# A minibinder for a DUF882 domain-containing protein

The target is a DUF882 domain-containing protein from Nitrospirota, or possibly one domain of it.

Target sequence: MNTTDQSKWIWTRRAFLQISLVGTLLLSDRLVGPQPVQARELPEGRLTLVNVWTNERLDVTYRDEDGNYDLPALDDVNYLLRCHYTGEVGAIDVRVLEHVNLVQAKLGSRQEIHVISGFRSPEYNAMLVRTDRHVAKNSLHMQGQAIDLLIPGVPTTKLRQAALELQYGGIGSYKRSSYVHLDSGPFRHW

Starting binder: MKISRENFEKLKESSPEISKKALEEYKKENPEDKKYKFGRLPPEGRKKILKIVEKILKEKGLL

Backbone model:
Amino acid sequence: MNTTDQSKWIWTRRAFLQISLVGTLLLSDRLVGPQPVQARELPEGRLTLVNVWTNERLDVTYRDEDGNYDLPALDDVNYLLRCHYTGEVGAIDVRVLEHVNLVQAKLGSRQEIHVISGFRSPEYNAMLVRTDRHVAKNSLHMQGQAIDLLIPGVPTTKLRQAALELQYGGIGSYKRSSYVHLDSGPFRHW
Amino acid sequence: MKISRENFEKLKESSPEISKKALEEYKKENPEDKKYKFGRLPPEGRKKILKIVEKILKEKGLL
């Protein structure tokens, strides 16, 4: 086996993930998986996101009604959802955005979504694991495949219930938490 | 700069090449900017990388 070829592949993959738009392109194989049966039944891919740590606000249409993805818009989302602890921008799995969008559509809400956590750098996640037993060592947040969010004026229980009815991906909340975790993994909840 | 779902899927074969080419061109044009190493480019630098990626995708017929 050619060790140079292995090293080149590993280096390119890390560089790919560090350039967030190109990292989004790498995650495109997750878009080949199951999709809603009828594309016309998908709400427009539009979200208003607020990073609660930086107070940055983004009103974005990441997917138009014809199903085309807007690459600059996806990169703006990646930047907004960057790890607040390290400033590192990671690629966000577009299916995380679709999960959030479907939940919001089910609630009939167009209100801004407050993001508690999007991409978590490995450094940040390791710090959380040391201080909170419930944080996973291999969190989907480190892969850009999860988001912790709340919608002002919407009870956490209603947000969670809407997501449960969709069964799009993973859903989490804790008794004392004011936010909900949504991810692009298999449907499961806690 | 919009890409169809079909072309988005085709990027799997080209993704490492696109990443490497875009990063190398950015480094050449912006030798003093080191923030790219850690995914920490501000919006201005990200816009520059987007233009490089757009050019590459057009060359590949994906835009």

Nothing here is measured: all structures and binding outcomes are computational predictions.

## The N-terminus, the helices and the loop between them

Q: Trial 1 combines I3V and R40I in the starting design, the first template. Binder I3 rests against target Y69 and L71 and forms a backbone hydrogen bond with Y69, while binder R40 touches target E88. What do these mutations do to predicted binding?

A: They impair it severely, and the template stays. The variant cannot be placed reliably on the target. Valine may cover Y69 and L71 too thinly, or isoleucine may suit the acidic E88 poorly, but the two effects cannot be separated.

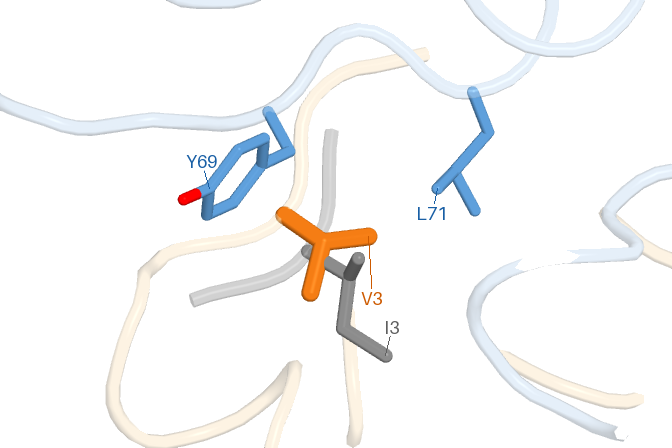
I3V beside target Y69 and L71, with the old side chain in gray, the new one in orange and target residues in blue. Here and below, any dashes link polar atoms that lie close in one sampled model; the discussion ignores those that don't recur across predictions.

Q: Trial 2 makes K27Y in helix 1, where the lysine has no lasting target contact. Is the binder likely to become stickier?

A: No, predicted binding is about the same, and the template is kept. Tyrosine finds no steady partner either, which probably explains the indifference. Elsewhere, binder R46 loses its packing against target D75.

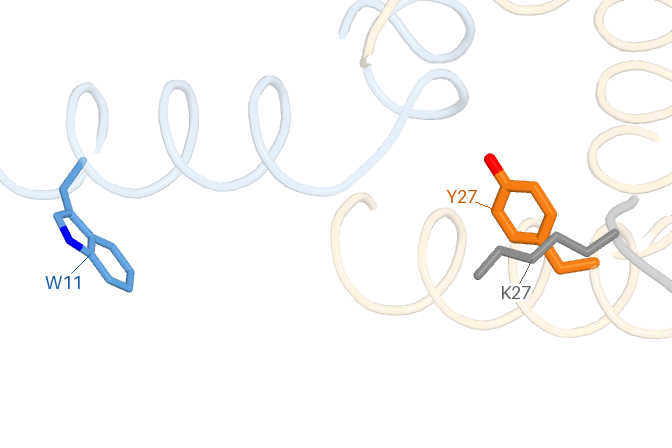
K27Y with target W11.

Q: Trial 3 makes F38M in the loop between the helices, where phenylalanine only grazes target E88. Does predicted binding go up, go down or stay flat?

A: Flat, so the mutation is not retained. Methionine merely brushes target Q18, and binder R46 again loses its packing against target D75. Neither side chain seems to contribute much at position 38.

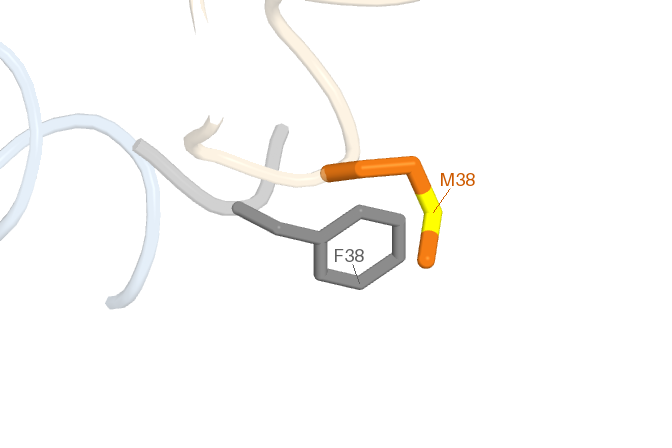
F38M, with no target residue close enough to be drawn.

Q: Trial 4 pairs K12Y with R40F. Binder K12, in helix 1, lies against target D29, and binder R40 against target E88. Is predicted binding worse or better?

A: Neither; it is roughly unchanged, and both mutations are dropped. The binder shifts, leaving Y12 in faint contact with target T12 and F16, and F40 against target G87 and E88. Both rings may be tolerated, or a gain may hide a loss.

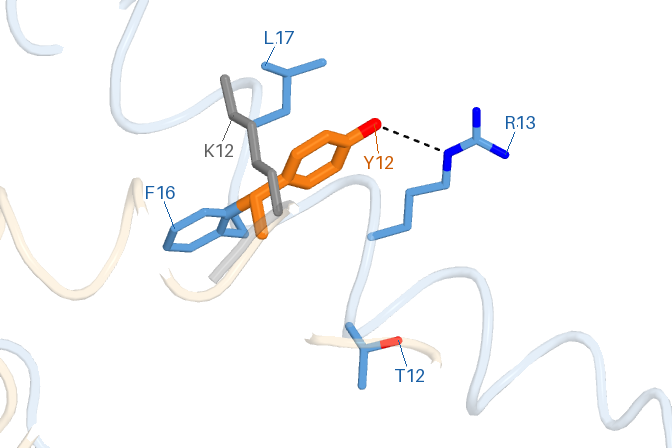
K12Y with target T12, R13, F16 and L17, the old binder laid onto the new pose.

Q: Trial 5 makes R46I in helix 2. The arginine forms a salt bridge with target D75 and leans on both D75 and target Y79. How does the mutation affect predicted binding?

A: It greatly weakens it and is discarded. No dependable pose emerges. Isoleucine is short and uncharged, so it cannot pair with D75, and the lost salt bridge is a likely cause.

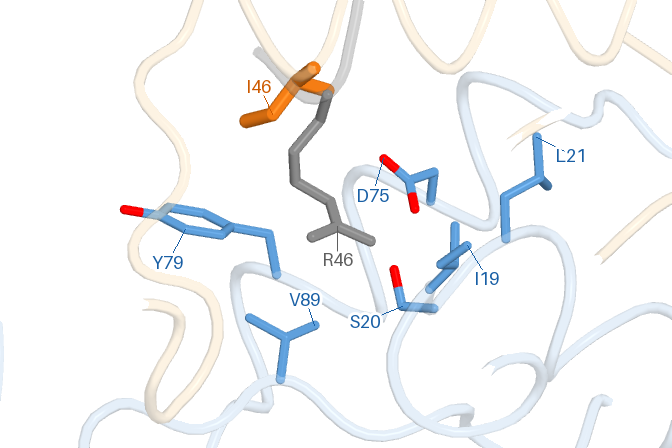
R46I laid onto the earlier design's pose, near target L21, D75, Y79 and V89.

## Helix 1 and helix 2

Q: Trial 6 makes R5P at the start of helix 1, where arginine only skims target V32, Q35 and G67. Is this likely to make the binder stickier?

A: Yes, it is predicted to be stickier, and this variant becomes the template. In a shifted pose, P5 nestles against target A39, R40 and G67. Binder E6 gains a salt bridge with target R40, though binder R46 loses its packing against target D75. Proline often suits the first turn of a helix, and here it also removes a positive charge that target R40 could repel.

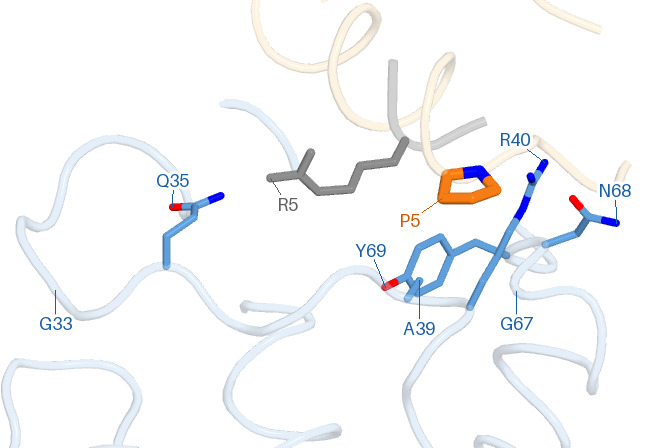
R5P among target Q35, A39, R40 and G67.

Q: Trial 7 makes F8L in helix 1. The phenylalanine sits against target Y69, L71 and L74. Up, down or flat for predicted binding?

A: Down, and F8 stays. Leucine contacts target L31 instead. Binder K12 picks up target S28, but the salt bridge from binder E6 to target R40 disappears. The hydrophobic patch probably needs the size and broad face of the ring.

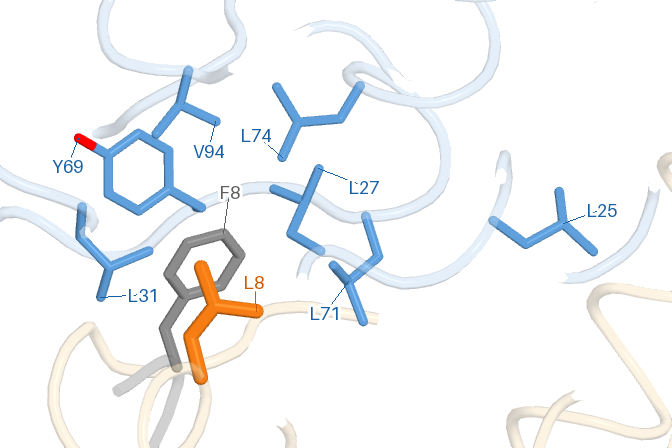
F8L with target L31, Y69, L71 and L74.

Q: Trial 8 makes K12Q. In the current template, this lysine makes only slight contact with target L26 and D29. Is predicted binding worse or better?

A: Better, and the mutation joins the template. Q12 settles against target L27. A neutral, flexible amide may fit this stretch of loop more comfortably than charged lysine or the bulky tyrosine of trial 4, although that tyrosine is never tried alone.

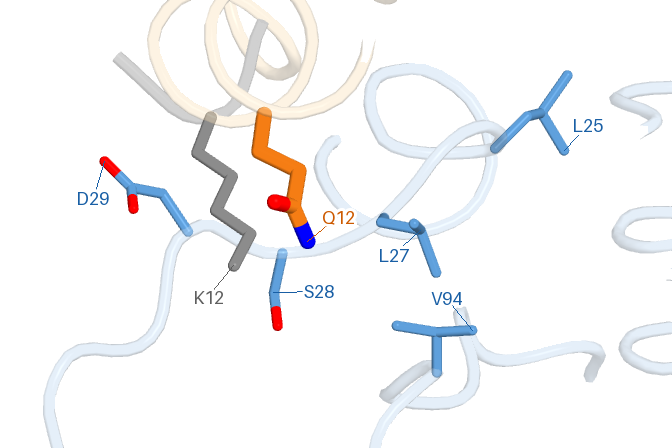
K12Q beside target L27, S28 and D29.

Q: Trial 9 combines I18L and R46A. Binder I18, in helix 1, has no persistent target contact, while binder R46 forms its salt bridge with target D75 and touches target V89. What happens to predicted binding?

A: It is badly impaired, and neither mutation is kept. The complex has no reliable pose. R46A is the likelier culprit, since replacing this arginine alone is similarly damaging in trial 5, but an effect of I18L cannot be excluded.

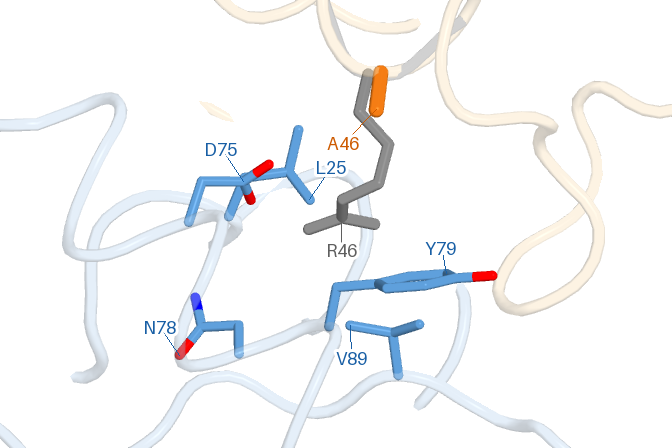
R46A laid onto the earlier design's pose, near target D75, Y79 and V89.

Q: Trial 10 makes P5R, restoring the original residue where proline now contacts target R40 and G67. Is the binder likely to be stickier?

A: No, it is predicted to be less sticky, so proline remains. R5 lies against target Y69 instead. Binder E6 loses its salt bridge with target R40, and binder R46 loses contact with target V89. This mirrors trial 6 and suggests that proline helps position its neighbor E6.

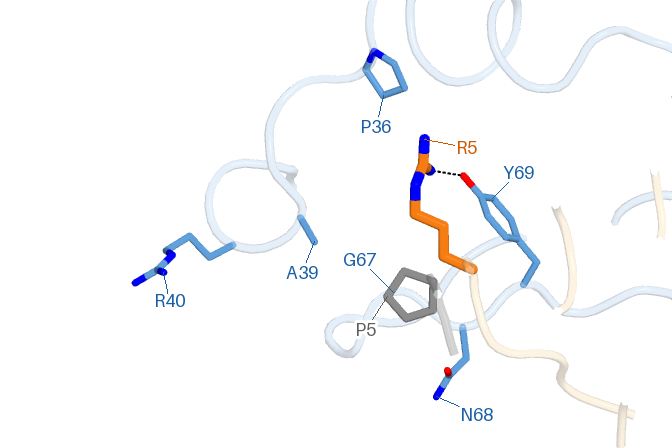
P5R with target R40, G67 and Y69.

## The connecting loop and helix 1

Q: Trial 11 makes P42A just before helix 2, where proline has no steady contact with the target. Is predicted binding up, down or flat?

A: Flat, and the template is unchanged. Alanine also lacks a partner, although the pose shifts and binder S19 meets target V22. The rigidity of this proline seems to matter little.

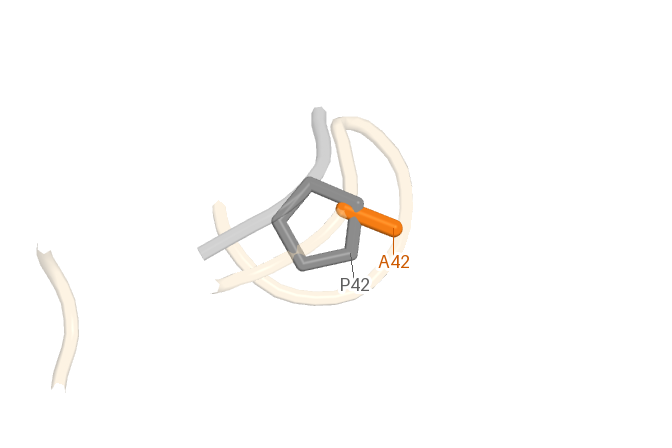
P42A, with no target residue near enough to be drawn.

Q: Trial 12 pairs F38M with G39K. Binder F38 lightly brushes target Q18, and binder G39 forms a backbone hydrogen bond with target V89. Is predicted binding worse or better?

A: Better, and both mutations enter the template. The pose shifts, and K39 keeps the backbone bond while lying along target E88 and forming a salt bridge with it. Binder R40 also comes against E88, whereas M38 has no lasting contact. F38M alone makes little difference in trial 3, so the new charge pair is the likely source of the gain, although that test uses an earlier template.

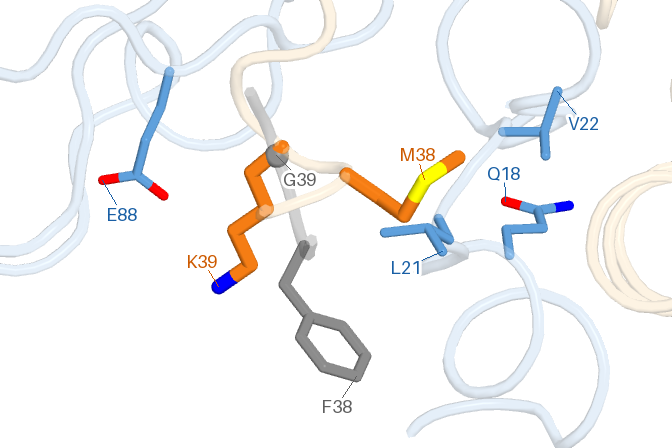
G39K and F38M with target Q18, L21, V22 and E88.

Q: Trial 13 combines K34A and R40Y in the same loop. Binder K34 has no steady partner, while binder R40 touches target G87 and E88 and hydrogen-bonds to the backbone of target T86. What do the mutations do to predicted binding?

A: They impair it and are left behind. A34 stays out of steady contact, and Y40 still touches G87 and E88 but lacks the bond to T86. That bond may account for the cost: it is absent from the template of trial 4, where a ring brings no net penalty. Neither trial isolates position 40, however.

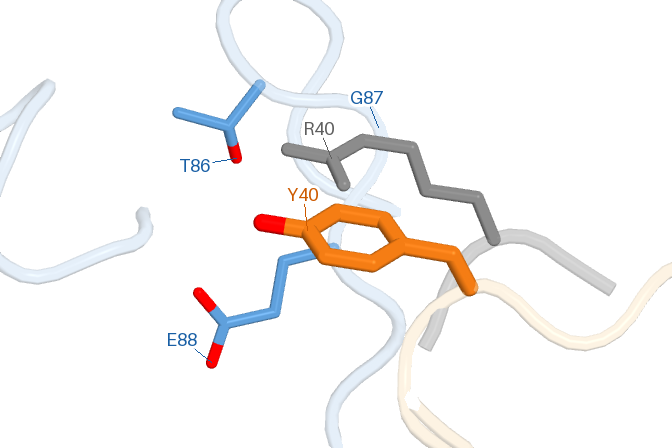
R40Y against target T86, G87 and E88.

Q: Trial 14 makes P5K, replacing the proline that rests against target A39, R40 and G67. Is this likely to make the binder stickier?

A: No, it is predicted to be far less sticky, and P5 is retained. Like arginine, lysine contacts target Y69, and binder E6 loses its salt bridge with target R40. A long, positive side chain appears ill suited here, though the contacts do not explain why lysine costs more than arginine.

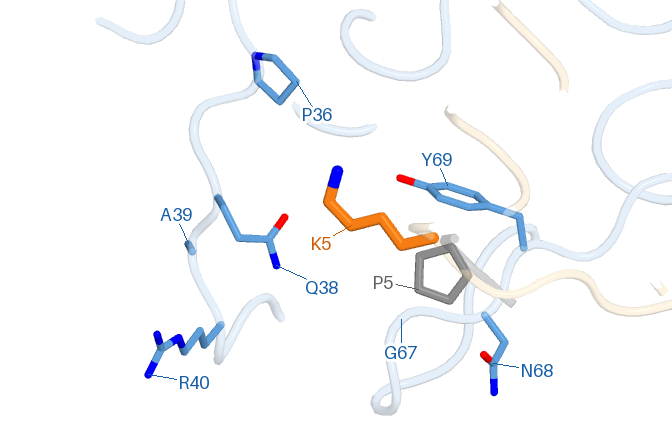
P5K with target A39, R40, G67 and Y69.

Q: Trial 15 makes S15A in helix 1, where serine hydrogen-bonds to the backbone of target L26. Does predicted binding move up, move down or stay flat?

A: Down, so serine stays. Alanine touches target L27 but has no hydroxyl for the hydrogen bond, which probably explains the decline. Binder R40 also loses its packing against target E88.

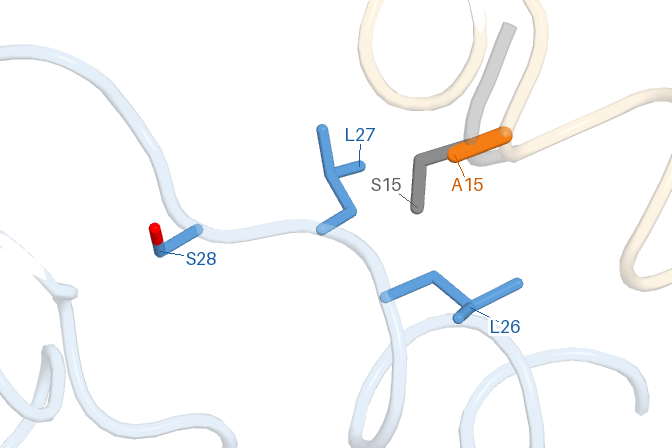
S15A beside target L26, L27 and S28.

## The whole interface

The best design comes from trial 12 and carries R5P, K12Q, F38M and G39K. It is predicted to bind far better than the start, with a confidently modelled interface.

Final binder: MKISPENFEKLQESSPEISKKALEEYKKENPEDKKYKMKRLPPEGRKKILKIVEKILKEKGLL

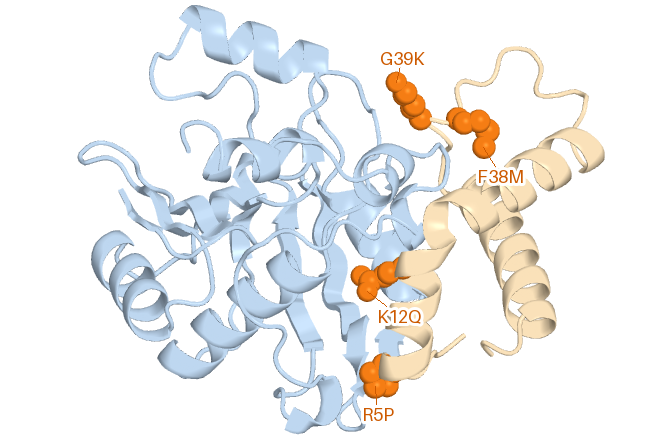
The final complex, with the target in pale blue, the binder in pale orange and the side chains that differ from the start as orange spheres.

The predictions favor a binder whose M1 and I3 pair through their backbones with target L71 and Y69, and whose large aromatic F8 covers target Y69, L71, L74 and V94. They favor proline at position 5, with acidic E6 facing target R40. Along the target loop from L26 to S28, they favor neutral, polar Q12 and the hydroxyl of S15.

The target's acidic residues appear to call for long, positive side chains: above all binder R46 for D75, and probably K39 for E88, with binder R40 reaching the T86 backbone. Binder positions 27, 38 and 42 seem tolerant of the changes tried. The predictions argue against positive residues at position 5, leucine at 8, alanine at 15, and any short, uncharged replacement for R46.